The target is PhiA, a cell wall protein from fungi of the family Mycosphaerellaceae. The binder, an antibody Fv, meets it at a site made of loops.

Target sequence: MLLQTLLALTPLALASAIPQAPNTAIPTFGDRFGITATGPGITNIDLRAQAGRLYIGGPQTPHCENAARQDFATFVRYSDKTLYLFKYGPPPQQVWVDASGMGQGITGYANVDGNSTAPRNASWGAWEVDEGTGEVSFEGVGAKACPTGEEGRWSLWFSESEMPGWQSGCVDVGLRAYAAPARVACEYTTE

Starting Fv: VH: EVQLQQSGAELARPGASVKLSCKASGYTFTDYIIQWVKQRPGQGLEWIGAILPANGATRYIQNFKGKATLTADKSSSTAYMQLSSLASEDSAVYYCARSLPVDYDYIIAYWGQGTSVTVSS VL: DIVMTQSPASLSMAIGEKVTIRCITSTDVRDNLNWYQQKPGEPPKLLISEGDTLQPGVPSRFSSSGYGTDFVFTIENMLSEDVADYYCLQYYKEPPTFGGGTKLEIK

Here is the predicted structure of the unmutated complex.
């Protein structure tokens, strides 16, 4: 009498996504990478891309290959100092900063096509990742995290002002780029 | 019918302080920055600073830090500028002004009539 | 701060003549430049924003062109009501800064 001992020790598949913990490798041009923010009240939180803006923490709803988990945005940068969200096919989704007096360092992304949603004063080609530290800056200006009114979600700004966009409660954050070669392409929401 | 009604002329002695007012009407006071501009007699325009009434945040050009203090009272829709330690070079017409909508914060579009400040010994 | 060089400082023109006023910025302001008219005893009035956008109610004889650092304001067919001081303002970088002004008179 054979007991059908299914050695199917298939432990219940863990529903959790593969960890997105940053590796310490600093990305080079063309590498897929993530960015985390750290500062007062903000500990190693990945950037998100939602509705044409970049945020620290909070929700995003991109359309990714293989229905990949979406707790982070993935970037690619090039030697001309441009920065993109990692997406296959047209249109590219390029990251901008409006550093003018009107935009005051507000940061977002837009589809690069004939119908751009970027502000009229947007700047595109001044992104820097420090080769020794992985620190991310725009035109040599560091990042600020500004409250959104949603717990755990901050908007991303590049400004020397303590109150970019006339906002109270902004704090300085360090942005750290980290190589993420296994990440998949996503199309991020623009609305 | 955006209107900015400024307070009347001021005559002050050196070392005194004066507080100028700018009463806004015809729009939602908290939605726009109020900017202040100085014009000395026979001279050009000089930007002083601005305030966002919604949260009281202020910006000043360096030369006016410590000289000018901007405040706003949301309940009366009134912005104020206090000028301290008055000297002869503070004799001027002072304008308050409102921008176009938020996306154009520094496009000064609507001006008050001006307040003349005369500092004499 | 962005330095604004406005020229000429004064100008006398006959009725019907073309008025030309120039504004040079010390650094690139893209098209973030305004033109103001100020008549004696009055506050300034915004005529042109965003380098070339005529405000509602401003006559079409007023125009401006330019981008970056070099801007030209023009009045075609000057009228007596155009006697005023004129100022440029950049708002691309904080703080906003004005040109030195141009006094326009009838010859």
């Amino acid at each position: 009498m054979l007991l059908q001992t299914l050695l199917a020790l298939t432990p219940l598949a863990l529903a959790s996504a593969i960890p997105q913990a940053p590796n310490t490798a600093i990305p080079t041009f063309g590498d897929r990478f993530g960015i985390t923010a750290t500062g007062p009240g903000i500990t190693n939180i990945d950037l998100r891309a939602q509705a044409g803006r970049l945020y620290i923490g909070g929700p995003q709803t991109p359309h990714c290959e293989n229905a990949a988990r979406q707790d982070f945005a993935t970037f690619v940068r090039y030697s001309d100092k441009t920065l993109y969200l990692f997406k296959y096919g047209p249109p590219p989704q390029q990251v901008w900063v409006d550093a003018s007096g009107m935009g005051q360092g507000i940061t977002g992304y837009a589809n690069v096509d004939g119908n751009s949603t970027a502000p009229r004063n947007a700047s595109w080609g001044a992104w820097e990742v420090d080769e020794g530290t992985g620190e991310v800056s725009f035109e040599g200006v560091g990042a600020k995290a500004c409250p959104t009114g949603e717990e755990g979600r901050w908007s991303l700004w590049f400004s020397e002002s303590e109150m970019p966009g006339w906002q109270s409660g902004c704090v300085d954050v360090g942005l750290r780029a980290y190589a993420a070669p296994a990440r998949v392409a996503c199309e991020y929401t623009t609305e | 019918e955006v209107q900015l009604q400024q307070s009347g002329a001021e005559l002050a002695r050196p070392g005194a302080s004066v507080k100028l007012s700018c009463k806004a009407s015809g729009y939602t006071f908290t939605d726009y920055i109020i900017q202040w501009v100085k014009q000395r007699p026979g001279q050009g325009l000089e930007w002083i600073g601005a305030i966002l009434p919604a949260n009281g945040a202020t910006r000043y050009i360096q030369n006016f830090k410590g000289k000018a203090t901007l405040t706003a009272d949301k309940s009366s829709s009134t912005a104020y500028m206090q000028l301290s330690s008055l000297a002869s070079e503070d004799s001027a017409v002072y304008y308050c002004a409102r921008s176009l909508p938020v996306d154009y914060d520094y496009i000064i579009a609507y001006w008050g009539q001006g307040t003349s400040v005369t500092v004499s010994s | 701060d962005i330095v604004m060089t406005q020229s000429p400082a004064s100008l006398s023109m006959a009725i019907g003549e073309k008025v030309t006023i120039r504004c040079i910025t010390s650094t690139d302001v893209r098209d973030n430049l305004n033109w103001y008219q100020q008549k004696p005893g009055e506050p300034p009035k915004l005529l042109i924003s965003e380098g070339d956008t005529l405000q509602p109610g401003v006559p079409s004889r007023f125009s401006s062109s330019g981008y970056g650092t070099d801007f030209v304001f023009t009045i075609e067919n000057m009228l007596s009501e155009d006697v005023a001081d004129y100022y440029c303002l950049q708002y691309y970088k904080e703080p906003p800064t004005f040109g030195g002004g141009t006094k326009l008179e009838i010859k």

The site comprises the loops around M102, R120 and W166. Target residues carry no prefix, while H: and L: mark the antibody's heavy and light chains, each numbered sequentially. Every structure and every verdict on binding here comes from computation, not experiment. Each design is built on the best design so far and compared with it.

The first design is H:I51V/L:R30H/L:E94K. H:I51 grazes W166, L:E94 grazes G101 and Q104, and L:R30 hydrogen-bonds to S123 and the backbone of N121 and A122. It ranks far lower, and no reliable model of the complex emerges. Histidine may be too short to replace the arginine, although the charge reversal at L:94 could also contribute.

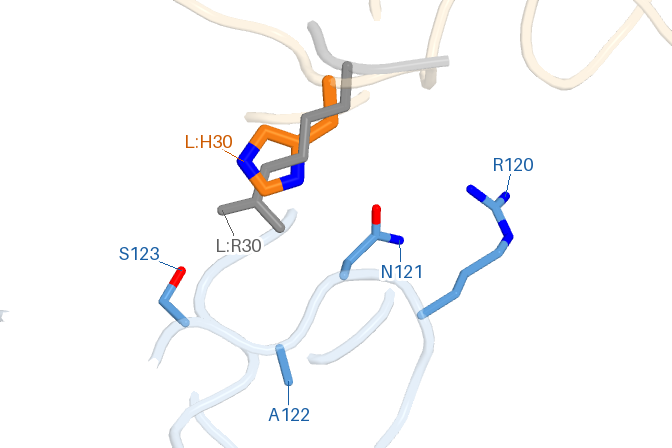
L:R30H beside R120, N121, A122 and S123, with the old side chain gray, the new one orange and the target blue. Only one of the repeated predictions is pictured each time, with dashes for its possible hydrogen bonds; a bond that most other predictions lack is treated as absent in the text.

In H:D103V/H:Y106K/L:R30L, the outgoing aspartate skims M102, the tyrosine rests on G101, and the arginine bonds to the N121 loop. Binding is predicted to weaken. H:K106 contacts G101 and M102, but L:L30 merely leans on N121, and H:R59 loses its bond to Q104. Leucine's side chain cannot donate hydrogen bonds, a likely part of the cost.

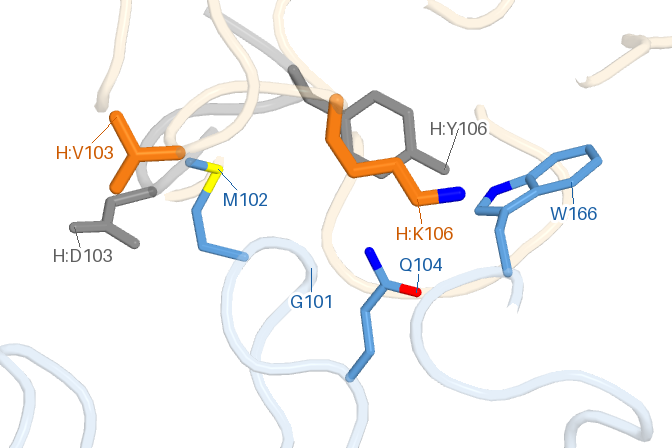
H:Y106K and H:D103V with G101, M102, Q104 and W166.

H:A57I/H:Y104I/L:R30T replaces an alanine lying against M163 and W166, a tyrosine on M102, and the same arginine. This design ranks lower. H:I57 reaches Q167 and S168 as well, and H:I104 shifts to W166, but L:T30 hardly reaches N121. The added packing apparently cannot repay the lost hydrogen bonds.

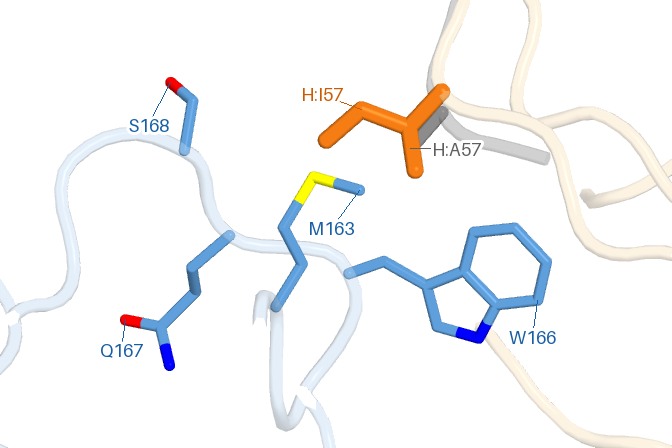
H:A57I with M163, W166, Q167 and S168.

Next comes H:I33L/H:Y104D/L:T53K, where the isoleucine contacts W166, the tyrosine contacts M102 and the threonine has no lasting partner. The combination is predicted to strengthen binding and becomes the best design so far. H:L33 stays on W166, H:D104 only brushes M102, and L:K53 remains unengaged. New hydrogen bonds join L:N32 to R120 and L:K93 to the backbone of A99, so the benefit may be indirect.

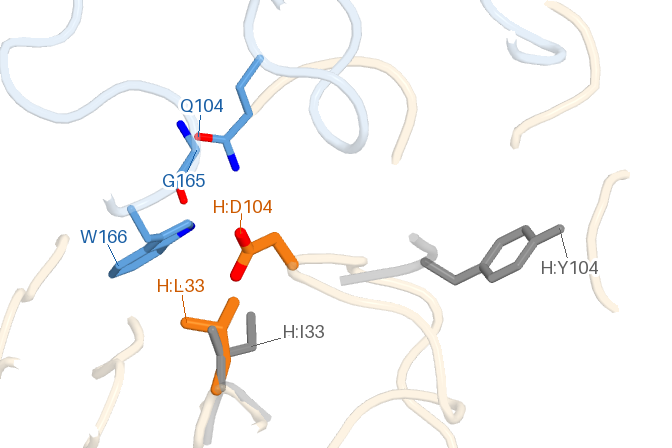
H:Y104D and H:I33L near Q104, G165 and W166, with the old binder laid onto the new pose.

H:L52V/H:N55D/H:R59H alters three neighbors of W166. H:L52 lies against it, H:N55 bonds to its backbone, and H:R59 flanks it while bonding to Q104 and the backbone of M163. The design ranks far lower. H:V52 and H:H59 still touch W166, but the hydrogen bonds from H:55 and H:59 vanish. Packing alone seems insufficient here.

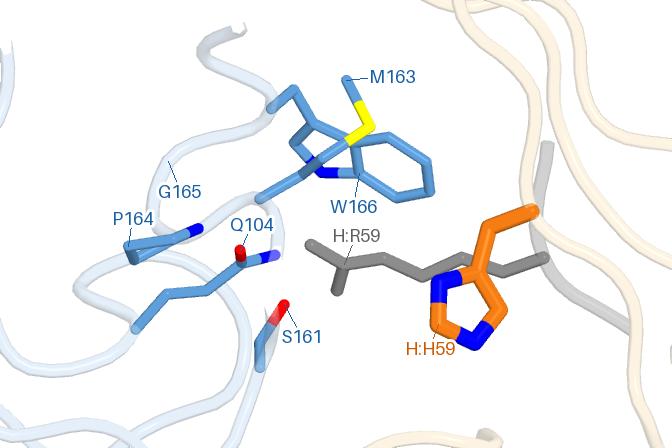
H:R59H among Q104, S161 and the loop from M163 to W166.

In H:S99G/H:D105W/L:E50Y, the serine has no stable contact, the aspartate now sits against M102, and the glutamate forms a salt bridge with R120. The result ranks higher and is carried forward. H:W105 spans M102 and W166, H:Y106 gains packing and a hydrogen bond with W166, and L:Y50 lies against R120. Broad aromatic faces plausibly outweigh the lost salt bridge and the loss of the recently gained L:N32 and L:K93 bonds.

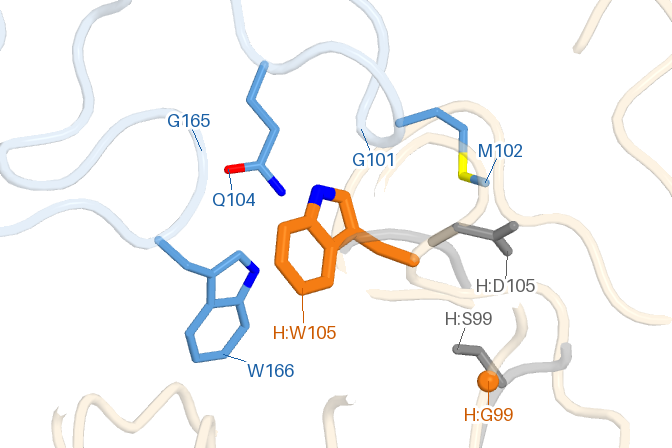
H:D105W and H:S99G with G101, M102, Q104, G165 and W166.

H:I51T/L:Y50K/L:Y92T changes a residue at the fringe of W166, the tyrosine on R120, and a tyrosine that covers S100 and N121 while pairing backbones with G101. Predicted binding weakens sharply. L:T92 keeps only the backbone bond, H:W105 leaves M102, and L:K50 puts positive charge near R120, which gains a salt bridge to H:D104. Lost aromatic packing is a likely cause.

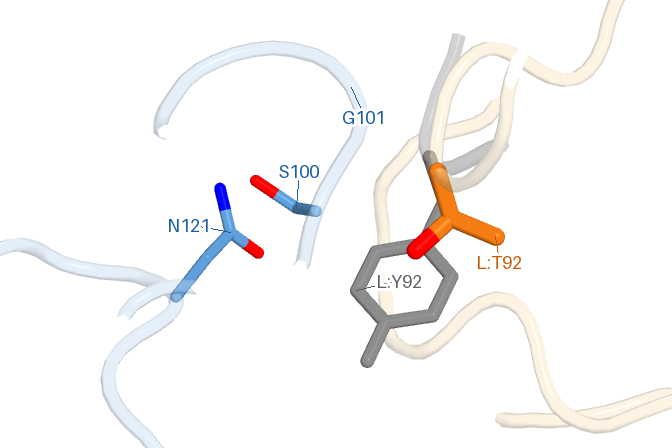
L:Y92T with S100, G101 and N121.

With H:D104G/L:D31E/L:Y92D, the affected contacts are a light touch on M102, a salt bridge to R120, and the ring over S100 and N121. The design falls far lower in rank. L:E31 preserves the bridge and adds a bond to N121, but L:D92 holds only the G101 backbone, and L:R30 loses its hydrogen bonds. The ring's removal or the longer acid may unsettle that arginine.

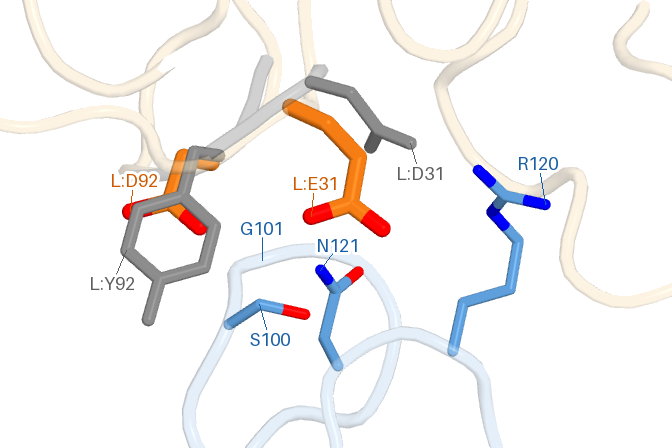
L:Y92D and L:D31E with S100, G101, R120 and N121.

H:L52I/H:Y106R/L:N32Y replaces a leucine on W166, a tyrosine touching G101, M102 and W166, and an asparagine bonded to N121. It ranks far lower, with no trustworthy binding arrangement. Buried charge at H:106 or crowding at L:32 could be responsible, but there are no contacts to settle the matter.

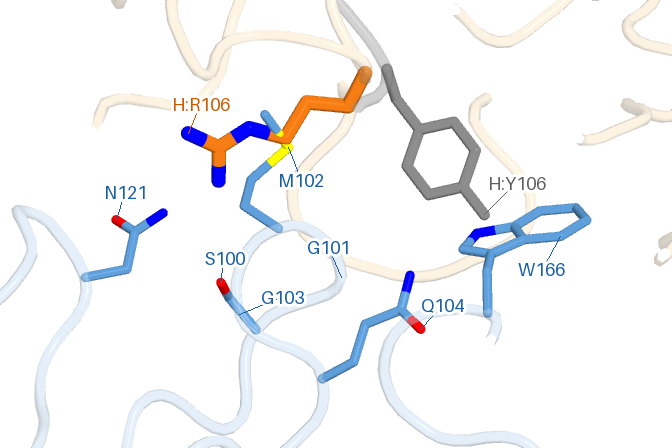
H:Y106R near G101, M102, Q104 and W166, with the variant laid onto the earlier design's pose.

In H:T58D/H:Y106W/L:Y50R, the threonine skirts W166, H:Y106 both packs and bonds there, and L:Y50 covers R120. The rank is essentially unchanged, so the replacements are not kept. H:W106 retains the packing without the hydrogen bond. L:R50 lies against R120 despite their like charges, perhaps offset by R120's new salt bridge to H:D104 and bonds to L:N32 and L:Y91.

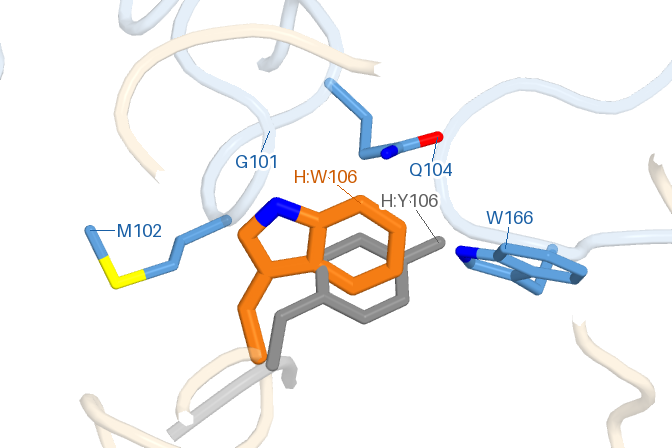
H:Y106W with G101, M102, Q104 and W166.

L:N32D/L:Y50A/L:E94D acts on a hydrogen bond to N121, the ring on R120, and a hydrogen bond that L:E94 now makes to Q104. Binding is predicted to weaken greatly. L:D32 keeps its bond and gains a salt bridge to R120, yet L:A50 scarcely meets that arginine and L:D94 falls short of Q104. The extra charge pair seems unable to compensate for the shorter side chains.

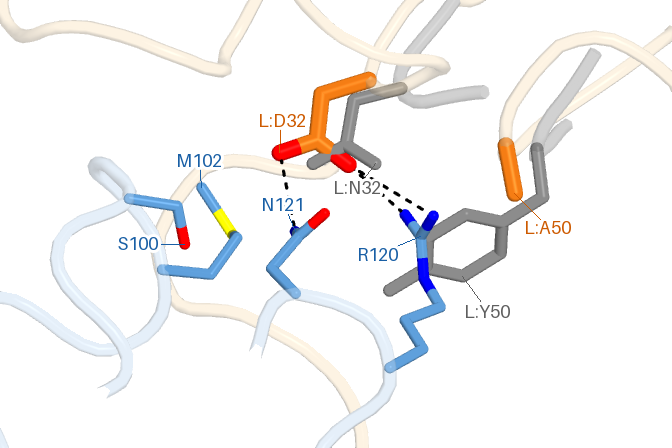
L:N32D and L:Y50A with S100, M102, R120 and N121.

H:W105D/L:Y50E/L:P95L restores two original acids in place of the rings on M102, W166 and R120, and replaces a proline with no regular contact. This ranks far lower. H:D105 only grazes M102, L:E50 touches R120 without recovering the salt bridge, and the H:Y106 and L:E94 hydrogen bonds disappear. That supports the value of the rings, though losing the proline may also distort its loop.

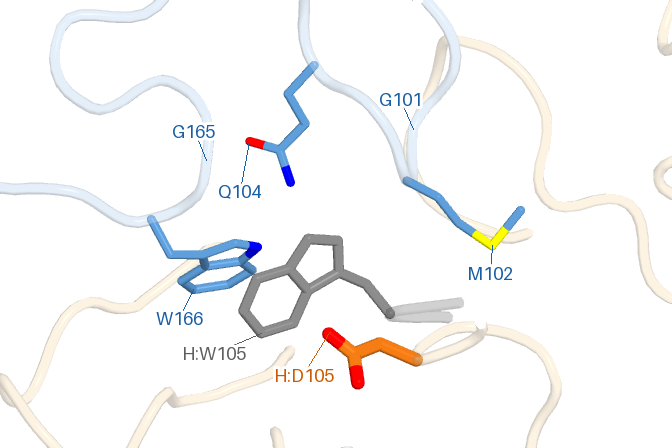
H:W105D with G101, M102, Q104, G165 and W166.

In H:A57V/H:T58Y/L:Y92H, the alanine meets M163 and W166, the threonine borders W166, and the tyrosine covers S100 and N121. The prediction is for weaker binding. H:V57 keeps the same partners and H:Y58 adds little, while L:H92 loses the packing and H:Y106 its bond to W166. Even a smaller ring appears inadequate at L:92.

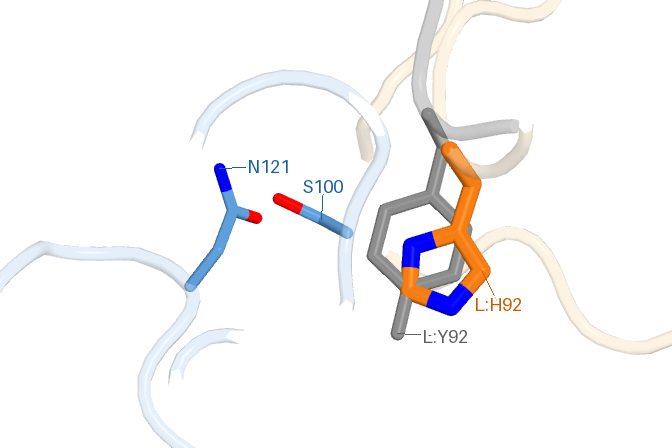
L:Y92H with S100 and N121.

H:A57R/L:D31E/L:Y50E replaces the alanine on M163 and W166 along with the acid and the ring that hold R120. It ranks lower. Each new residue keeps its predecessor's partners, and L:E94 loses Q104 while other contacts form. The contacts give no clear explanation, though the missing ring at L:50 is again a suspect.

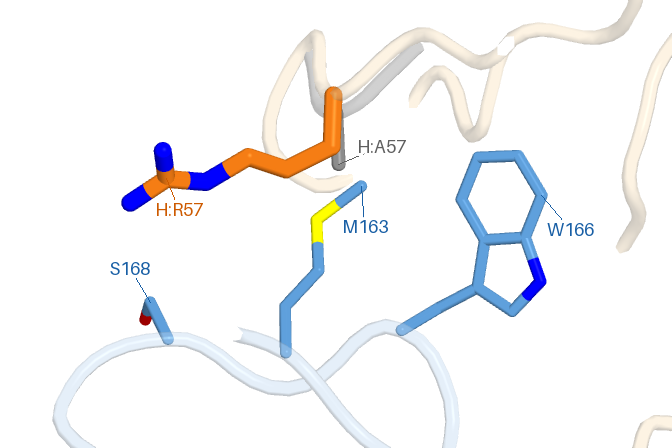
H:A57R with M163, W166 and S168.

H:A57V/H:P101S/L:G51A pairs a change beside M163 and W166 with two at positions lacking sustained contact. Binding is predicted to strengthen, and all three are kept. H:V57 holds the same partners, H:R59 adds a bond to S161, and H:W105 bonds to the G101 backbone and packs against Q104, while H:Y106 releases W166. Removing the proline may let the loop settle differently. Valine also appeared in a lower-ranked design, so it cannot simply take the credit.

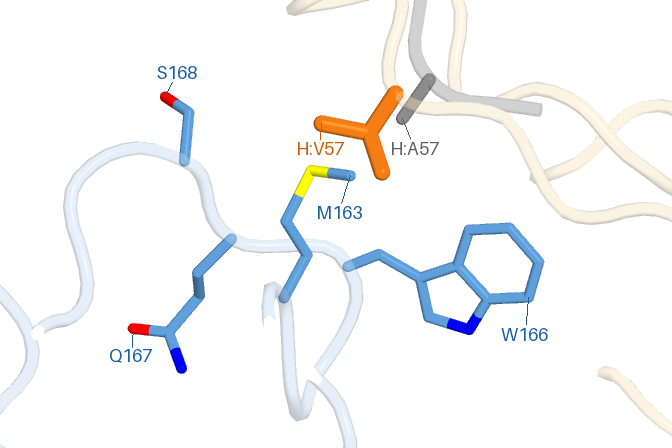
H:A57V with M163, W166, Q167 and S168.

This design is the best overall and ranks far higher than the start, with a confidently modelled interface. It carries H:I33L/H:A57V/H:S99G/H:P101S/H:Y104D/H:D105W/L:E50Y/L:G51A/L:T53K.

Final Fv: VH: EVQLQQSGAELARPGASVKLSCKASGYTFTDYLIQWVKQRPGQGLEWIGAILPANGVTRYIQNFKGKATLTADKSSSTAYMQLSSLASEDSAVYYCARGLSVDDWYIIAYWGQGTSVTVSS VL: DIVMTQSPASLSMAIGEKVTIRCITSTDVRDNLNWYQQKPGEPPKLLISYADKLQPGVPSRFSSSGYGTDFVFTIENMLSEDVADYYCLQYYKEPPTFGGGTKLEIK

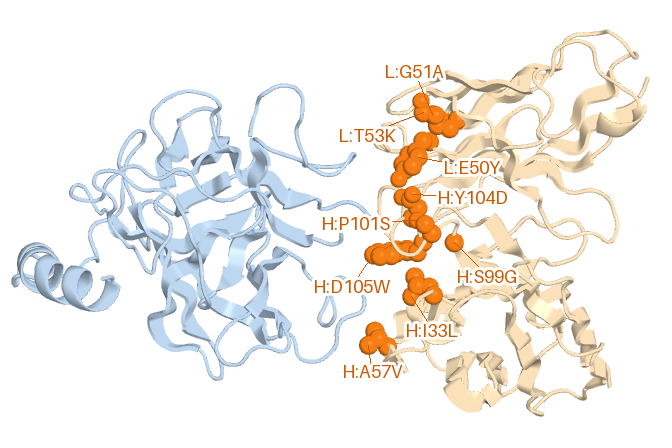
The final complex, with the target pale blue, the binder pale orange and side chains that differ from the start as orange spheres.

For this target, the predictions favor a nonpolar cradle for W166, formed by H:L33, H:A50, H:L52 and H:V57 and edged with hydrogen bonds from H:N55 and the long H:R59. They favor aromatic cover for M102, notably H:W105, H:Y106 and L:Y91, and a full tyrosine ring at L:92 over S100 and N121. R120 suits a broad partner such as L:Y50, with the acidic L:D31 nearby. L:R30 and L:N32 hold the N121 loop through hydrogen bonds, and L:E94 has the length to reach Q104.

Since replacements always came in groups, the cautions are inferences. The predictions disfavor shortening L:R30 or H:R59, shrinking L:Y92, placing a positive charge at H:106, and returning to acids at H:105 and L:50. An added salt bridge to R120 does not by itself ensure a higher rank.